Interviewer: The target is a DUF2508 family protein from unclassified Lachnospiraceae, and the starting design is an antibody Fv.

Target: MIFSSRGKKEQALPCFQNDVRAELTELKQRMNEAYARLDYTTDPMLIDSCIYEINATSLRYEYLLGQLKKL

Starting design: VH: EVQLVESGGALVQPGRSLRLSCAASGFLLEFYSMHWVRQAPGKGLEWVSGISAGSTYTGYADSVKGRFTISRDNAKNSLYLQVNSLRAEDTALYYCVKATPMVASPGSYFDLIDYWGQGTLVTVSS VL: DIVMTQFPLSLPVTPGEPASISCRSSQSLLYSDKGSLLDWYLQKPGQSPQLLIYLVSNRYSGVPDRFSGSGSGTDFTLKISRVEAEDVGVYYCMQGLSDPTFGQGTRLEIK

Co-folded model of the target and the binder:
């Protein structure tokens, strides 16, 4: 007689998808910030750091985007 | 997965105009340098135009300067090439290509052309 | 413009044998005292070009280790240690020091 579908599982599914979308938004912001730093930076080590950050962030963005396609 | 899909190629008369489009997926187009490279039938590859990440620089081959305009629409994740005053020698398969910034040596980086679309065919014939 | 010249333009090869393709630039491609901005592309029949080698000698992801690149400055070489049927296509070198320019292409064919 009593139907209860309450639980963290229902909340966790929407939160999990929102966590991935929130991370994609954060990664886009990190890309913007890395390019902005690249415009001002003249130190060779900091230039390399920006380029590596752009590439690392891009790979994670592509990975997460692929994970969303599988859902 | 990175994908680039070109469209807008057609058979047109000399002097006409076309707008070529490239829809990108699997990455945010706004963060990469993008280019158009063309290949005339049975011939080699010729760079046509490029646009930097953030659209702060555009470049054109001498053969197309003043006639072609590269642009991007980041909201649609798309690259465009407006091709005006078309000539017979503009007949080619037009590729959209993505370039990724890579460290070459300490303090120096370059753009690596790492992904190509399938191309859209422009034929200019009377 | 930096002119890129490839040779040979046509390269018939017996399967299992090595192949060598040369590329020469009209001016130095050095961006530093040790590095040159020279990339190699393969266009298989009916396909778009694909990146093969970048910065002279680095294999792109998924490229078999039978492909290798060497050279510096103005003279560069792509080698295939054992040619396979899937290697058929047109090979292009490209300079990235300025607005890109491509070699005229080397057609590799199985004879």
């Amino acid at each position: 007689m009593i139907f209860s579908s309450r639980g963290k599982k229902e909340q966790a599914l929407p939160c999990f998808q929102n966590d991935v979308r929130a991370e994609l938004t954060e990664l886009k912001q990190r890309m913007n910030e890395a390019y902005a730093r690249l415009d001002y930076t003249t130190d060779p080590m900091l230039i390399d750091s920006c380029i590596y950050e752009i590439n690392a962030t891009s790979l994670r963005y592509e990975y997460l985007l692929g994970q969303l396609k599988k859902l | 997965e990175v994908q680039l899909v070109e469209s807008g190629g057609a058979l047109v008369q000399p002097g006409r105009s076309l707008r070529l489009s490239c829809a990108a997926s699997g990455f945010l187009l706004e963060f990469y340098s993008m280019h158009w490279v063309r290949q005339a039938p049975g011939k080699g590859l010729e760079w046509v135009s490029g646009i930097s990440a953030g659209s702060t620089y555009t470049g054109y081959a001498d053969s197309v300067k003043g006639r072609f305009t590269i642009s991007r629409d980041n909201a649609k994740n798309s690259l465009y090439l407006q091709v005006n005053s078309l000539r017979a020698e503009d007949t080619a398969l037009y590729y959209c290509v993505k370039a990724t910034p890579m460290v070459a040596s300490p303090g120096s980086y370059f753009d690596l052309i790492d992904y190509w679309g399938q191309g859209t065919l422009v034929t200019v014939s009377s | 413009d930096i002119v890129m010249t490839q040779f040979p333009l046509s390269l018939p090869v017996t399967p299992g044998e090595p192949a060598s393709i040369s590329c020469r630039s009209s001016q130095s491609l050095l961006y530093s005292d040790k590095g040159s901005l020279l990339d190699w592309y393969l266009q298989k029949p009916g396909q778009s070009p694909q990146l093969l080698i970048y910065l002279v000698s680095n294999r792109y992801s998924g490229v078999p280790d039978r492909f290798s690149g060497s050279g510096s400055g103005t003279d560069f070489t792509l080698k295939i240690s054992r040619v396979e049927a899937e290697d058929v296509g047109v090979y292009y070198c490209m300079q990235g020091l300025s607005d890109p320019t491509f070699g005229q292409g080397t057609r590799l064919e199985i004879k």

How does it sit?

Designer: Its VH loops lie against a helical surface. Numbering is sequential along each chain; I label antibody residues VH or VL and leave target residues unlabelled. In CDR-H1, VH Leu28 rests on Lys28 and Tyr61, and VH Phe31 on Lys28, Met31, Asn32 and Tyr35. In CDR-H3, VH Val103 meets Asp48, Ile51 and Tyr52. All structures and mutation effects here come from computational prediction, not measurement.

Interviewer: What happens with alanine in place of VH Gly26 and tyrosine in place of VH Leu28?

Designer: The pair is predicted to be neutral. Tyrosine keeps leucine's packing and adds a hydrogen bond to the Leu24 backbone, without evident benefit, while alanine only grazes the target. The starting design remains our template.

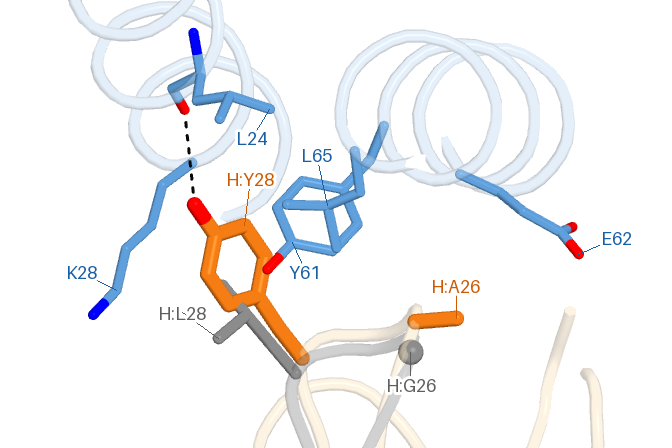
VH Ala26 and VH Tyr28 in orange, the old residues in gray, and target Leu24, Lys28, Tyr61, Glu62 and Leu65 in blue. These views use one predicted model apiece and draw its polar contacts as dashes; some don't hold up in repeat predictions, and the text doesn't count them.

Interviewer: And valine in place of VH Gly26?

Designer: This mutant ranks higher and becomes the template. Valine brushes Lys69 as well as Glu62 and Leu65. VH Phe31 gains packing against Tyr61, while VH Tyr32 loses its hydrogen bond to Ser58, so the benefit may come from CDR-H1 settling differently.

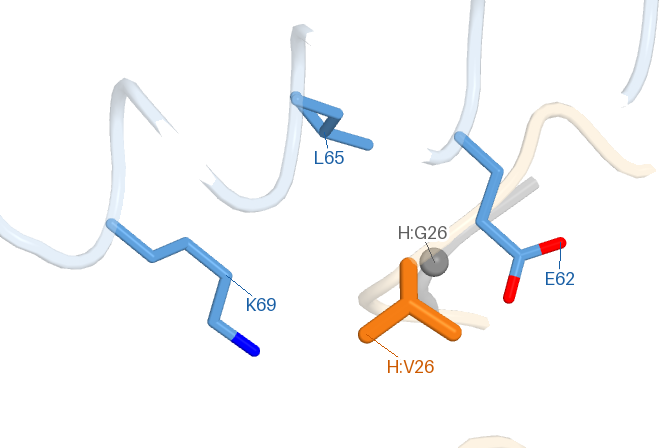
Valine in place of VH Gly26, with target Glu62, Leu65 and Lys69.

Interviewer: What about glycine in place of VH Val26, aspartate in place of VH Thr56 and isoleucine in place of VH Val103?

Designer: Predicted affinity is lower. Isoleucine keeps valine's partners, and VH position 56 makes no stable contact either way. The Tyr61 packing just gained disappears, which suggests that restoring glycine is costly.

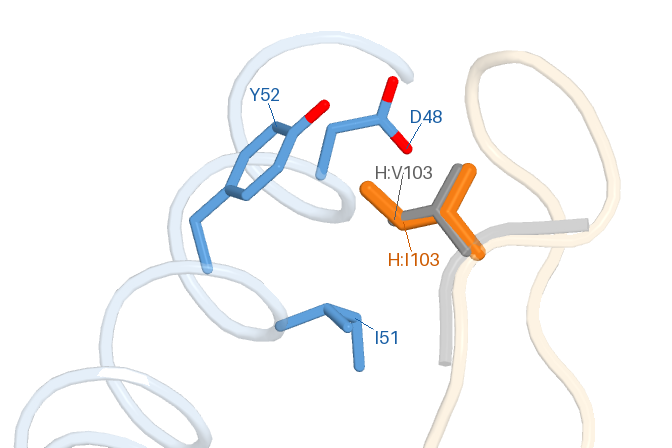
Isoleucine in place of VH Val103, with target Asp48, Ile51 and Tyr52.

Interviewer: Phenylalanine in place of VH Val103?

Designer: It ranks far lower, and the antibody can no longer be placed reliably. The space among Asp48, Ile51 and Tyr52 may be too tight for an aromatic ring.

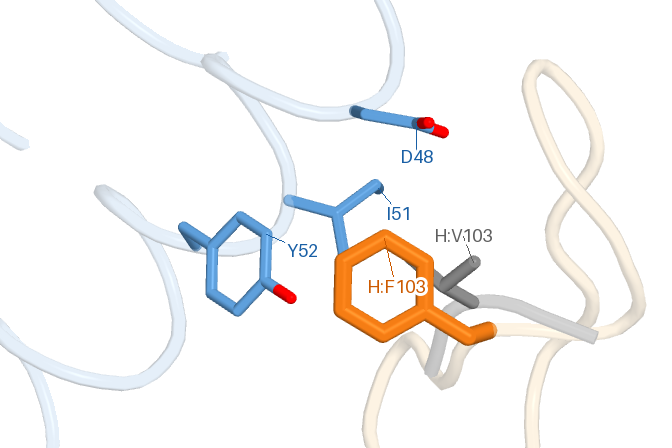
Phenylalanine in place of VH Val103, with target Asp48, Ile51 and Tyr52.

Interviewer: And isoleucine in place of VH Val103, alone?

Designer: That is predicted to be neutral, so valine stays. Isoleucine, also branched and only slightly larger, meets the same three residues. New contacts from VH Phe27 and VH Tyr32 to Glu62 bring no net gain.

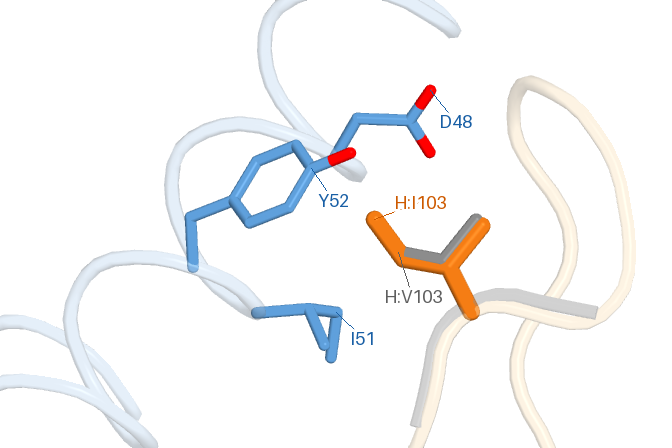
Isoleucine in place of VH Val103, beside target Asp48, Ile51 and Tyr52.

Interviewer: How about aspartate in place of VH Glu30 and valine in place of VH Met102?

Designer: This is expected to be a much weaker binder, with no dependable bound arrangement. In the template, glutamate forms a salt bridge with Lys28, while methionine skims Ile51 and Asn55. The shorter aspartate might not reach, though either mutation could be responsible.

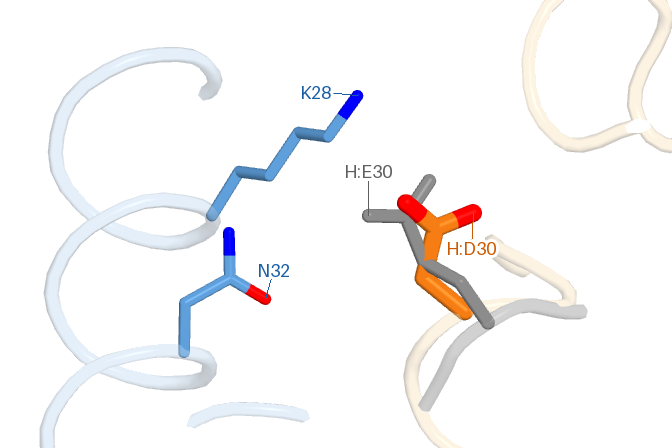
Aspartate in place of VH Glu30, with target Lys28 and Asn32.

Interviewer: Tyrosine in place of VH Phe27, arginine in place of VH Ser105 and phenylalanine in place of VH Tyr109?

Designer: Together they are predicted to diminish binding. The new tyrosine trades a light touch on Leu65 for packing against Glu62, arginine grazes Asp48 as serine does, and phenylalanine retains Leu38 and Ile51. These contacts don't explain the drop.

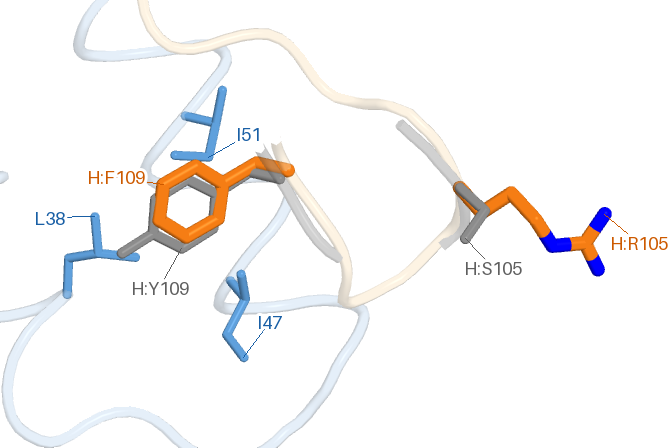
The mutations to VH Phe109 and VH Arg105, with target Leu38, Ile47 and Ile51.

Interviewer: What of lysine in place of VH Ser55 and arginine in place of VH Pro106?

Designer: They are predicted to boost binding, and both enter the template. In CDR-H2, where serine has no lasting contact, lysine forms a salt bridge with Asp39. Arginine lies against Pro44 and Met45, whereas proline only brushes Pro44 and Asp48. Long, positive side chains plausibly suit this acidic stretch, but their contributions can't be separated.

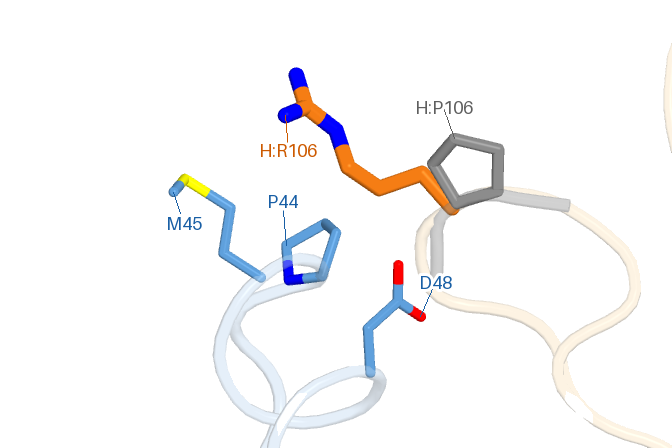
Arginine in place of VH Pro106, with target Pro44, Met45 and Asp48.

Interviewer: Phenylalanine in place of VH Tyr32 and leucine in place of VH Pro101?

Designer: Predicted affinity is higher, making this the template. Leucine preserves proline's backbone hydrogen bond to Asn55 and adds hydrophobic packing against Ile51, a possible source of the gain. Either ring at VH position 32 makes only glancing contact.

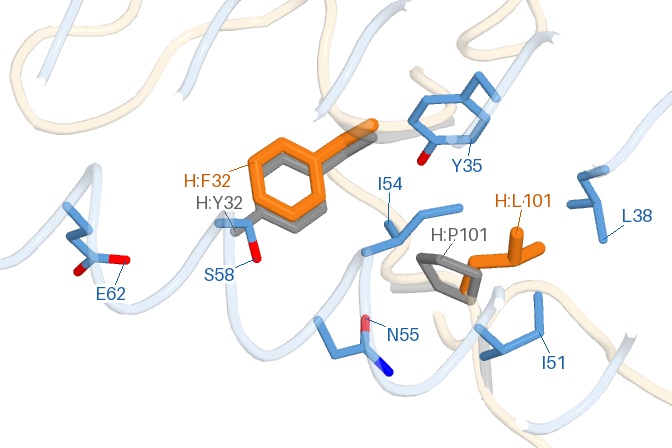
The mutations to VH Leu101 and VH Phe32, with target Tyr35, Ile51, Asn55 and Ser58.

Interviewer: And tryptophan in place of VH Ser105, alanine in place of VH Ser108 and isoleucine in place of VH Tyr109?

Designer: That mutant ranks lower. Tryptophan and alanine just skim Asp48, like the serines. Isoleucine keeps Ile51 but gives up tyrosine's packing against Leu38 and Ile47, although that loss need not be the cause.

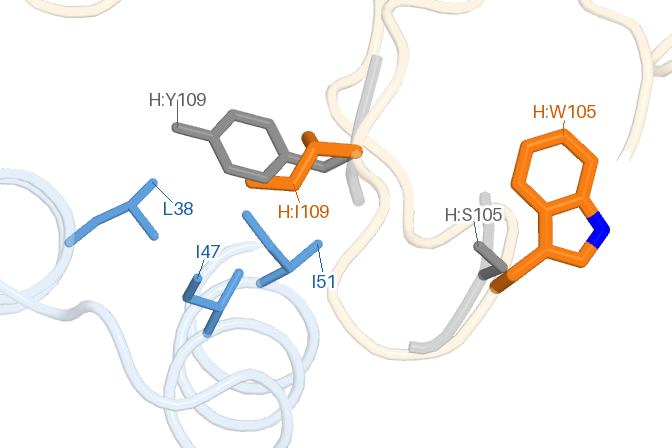
The mutations to VH Ile109 and VH Trp105, with target Leu38, Ile47 and Ile51.

Interviewer: Tyrosine in place of VH Phe32, lysine in place of VH Ser52 and isoleucine in place of VH Val103?

Designer: Predicted affinity is about the same, and the template stands. The ring still touches lightly, lysine finds no steady partner any more than serine does, and isoleucine again matches valine's contacts.

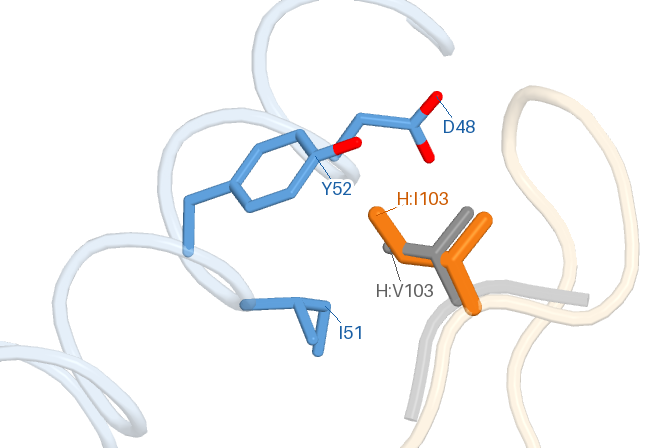
Isoleucine in place of VH Val103, near target Asp48, Ile51 and Tyr52.

Interviewer: What about lysine in place of VH Gly54, aspartate in place of VH Tyr57 and proline in place of VH Tyr109?

Designer: This is expected to be a stronger binder, and all three carry forward. Unlike glycine, lysine engages the target, hydrogen bonding to Asn32 and leaning on Tyr35. VH Phe31 shifts its packing from Ser58 and Tyr61 to those same two residues, and VH Val26 settles against Glu62. VH position 57 still has no stable contact. Proline keeps only Ile51, so losing Leu38 and Ile47 is tolerable in this combination.

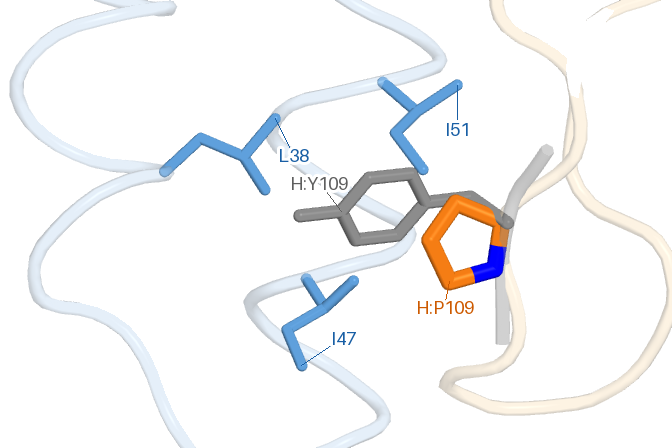
Proline in place of VH Tyr109, with target Leu38, Ile47 and Ile51.

Interviewer: Proline in place of VH Leu28, leucine in place of VH Phe31 and leucine in place of VH Lys54?

Designer: The set is predicted to be strongly deleterious. Proline keeps Tyr61 but loses Lys28. VH Leu31 retains the backbone hydrogen bond to Tyr35, yet packs only against Met31. VH Leu54 touches Asn32 and Tyr35 but cannot supply lysine's hydrogen bond. The combined thinning of this patch probably accounts for the fall.

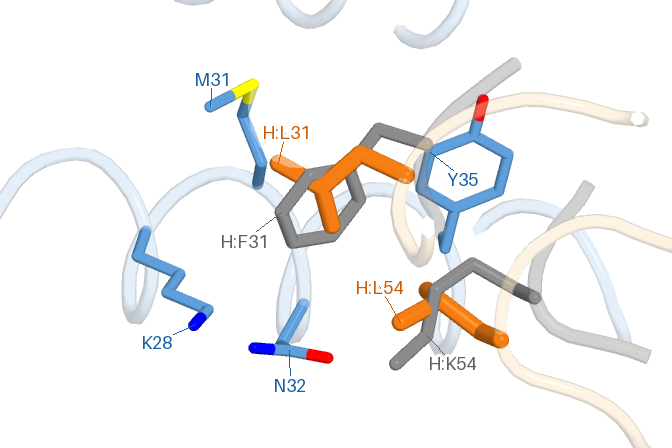
The mutations to VH Leu31 and VH Leu54, with target Lys28, Met31, Asn32 and Tyr35.

Interviewer: Isoleucine in place of VH Val26 and tyrosine in place of VH Ser108?

Designer: The mutant ranks about level with the template, which stays. Isoleucine rests on Glu62 like valine, and tyrosine grazes Asp48 like serine, so the extra bulk finds no new partner.

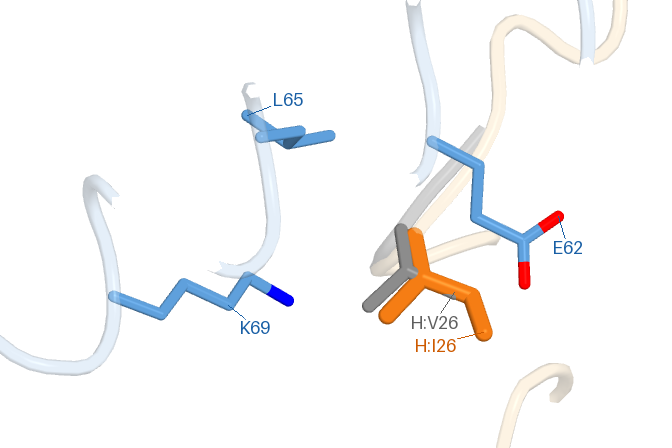
Isoleucine in place of VH Val26, with target Glu62, Leu65 and Lys69.

Interviewer: And arginine in place of VH Lys54 with tryptophan in place of VH Leu101?

Designer: They are predicted to diminish binding. Arginine keeps the Asn32 hydrogen bond and Tyr35 packing, and tryptophan keeps Ile51 and Asn55, so the contacts offer no clear reason.

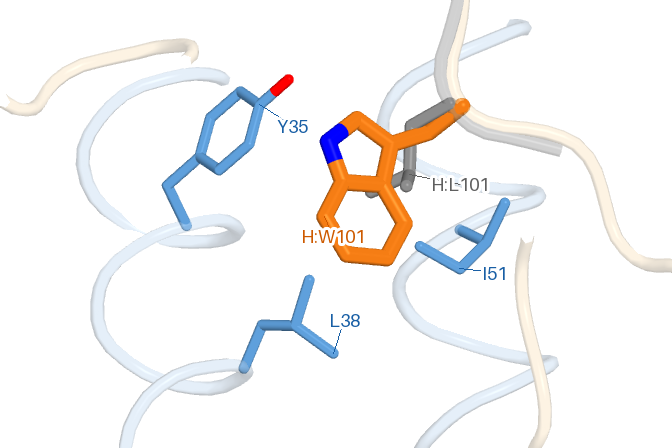
Tryptophan in place of VH Leu101, with target Tyr35, Leu38 and Ile51.

Interviewer: Which design comes out best?

Designer: The current template, which ranks far higher than the start. Its mutations, all in VH, give Val26, Phe32, Lys54, Lys55, Asp57, Leu101, Arg106 and Pro109.

Final design: VH: EVQLVESGGALVQPGRSLRLSCAASVFLLEFFSMHWVRQAPGKGLEWVSGISAKKTDTGYADSVKGRFTISRDNAKNSLYLQVNSLRAEDTALYYCVKATLMVASRGSPFDLIDYWGQGTLVTVSS VL: DIVMTQFPLSLPVTPGEPASISCRSSQSLLYSDKGSLLDWYLQKPGQSPQLLIYLVSNRYSGVPDRFSGSGSGTDFTLKISRVEAEDVGVYYCMQGLSDPTFGQGTRLEIK

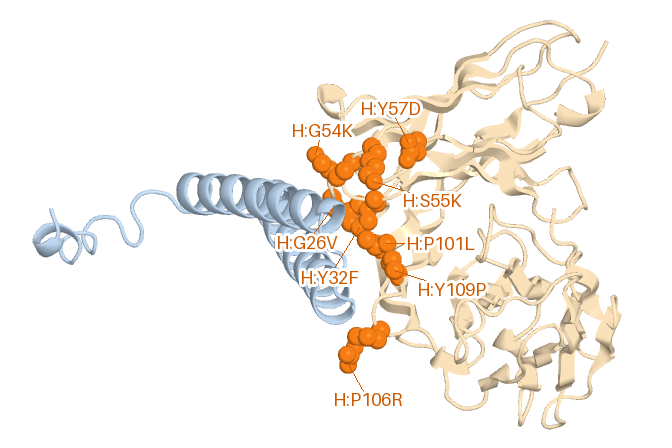
The final complex, with the target pale blue, the antibody pale orange and the mutated side chains as orange spheres.

Interviewer: So what does this target want from a binder?

Designer: The predictions favor two packed patches, both served by VH. One has aromatic VH Phe31 over Met31 and Tyr35, with VH Leu28 on Tyr61 and a branched side chain at VH position 26. The other surrounds Ile51 with aliphatic VH Leu101 and valine or isoleucine at VH position 103, supported by backbone hydrogen bonds from VH Leu101 to Asn55 and VH Gly107 to Asp48.

Around these, they favor complementary charges: VH Glu1 with Lys69, VH Glu30 with Lys28, VH Lys55 with Asp39 and VH Arg106 with Asp48, plus a hydrogen bond from VH Lys54 to Asn32.

They disfavor phenylalanine at VH position 103. Shortening VH Glu30, shrinking VH Phe31 and enlarging VH Leu101 or VH Ser105 also look risky, though that evidence comes only from combined mutations.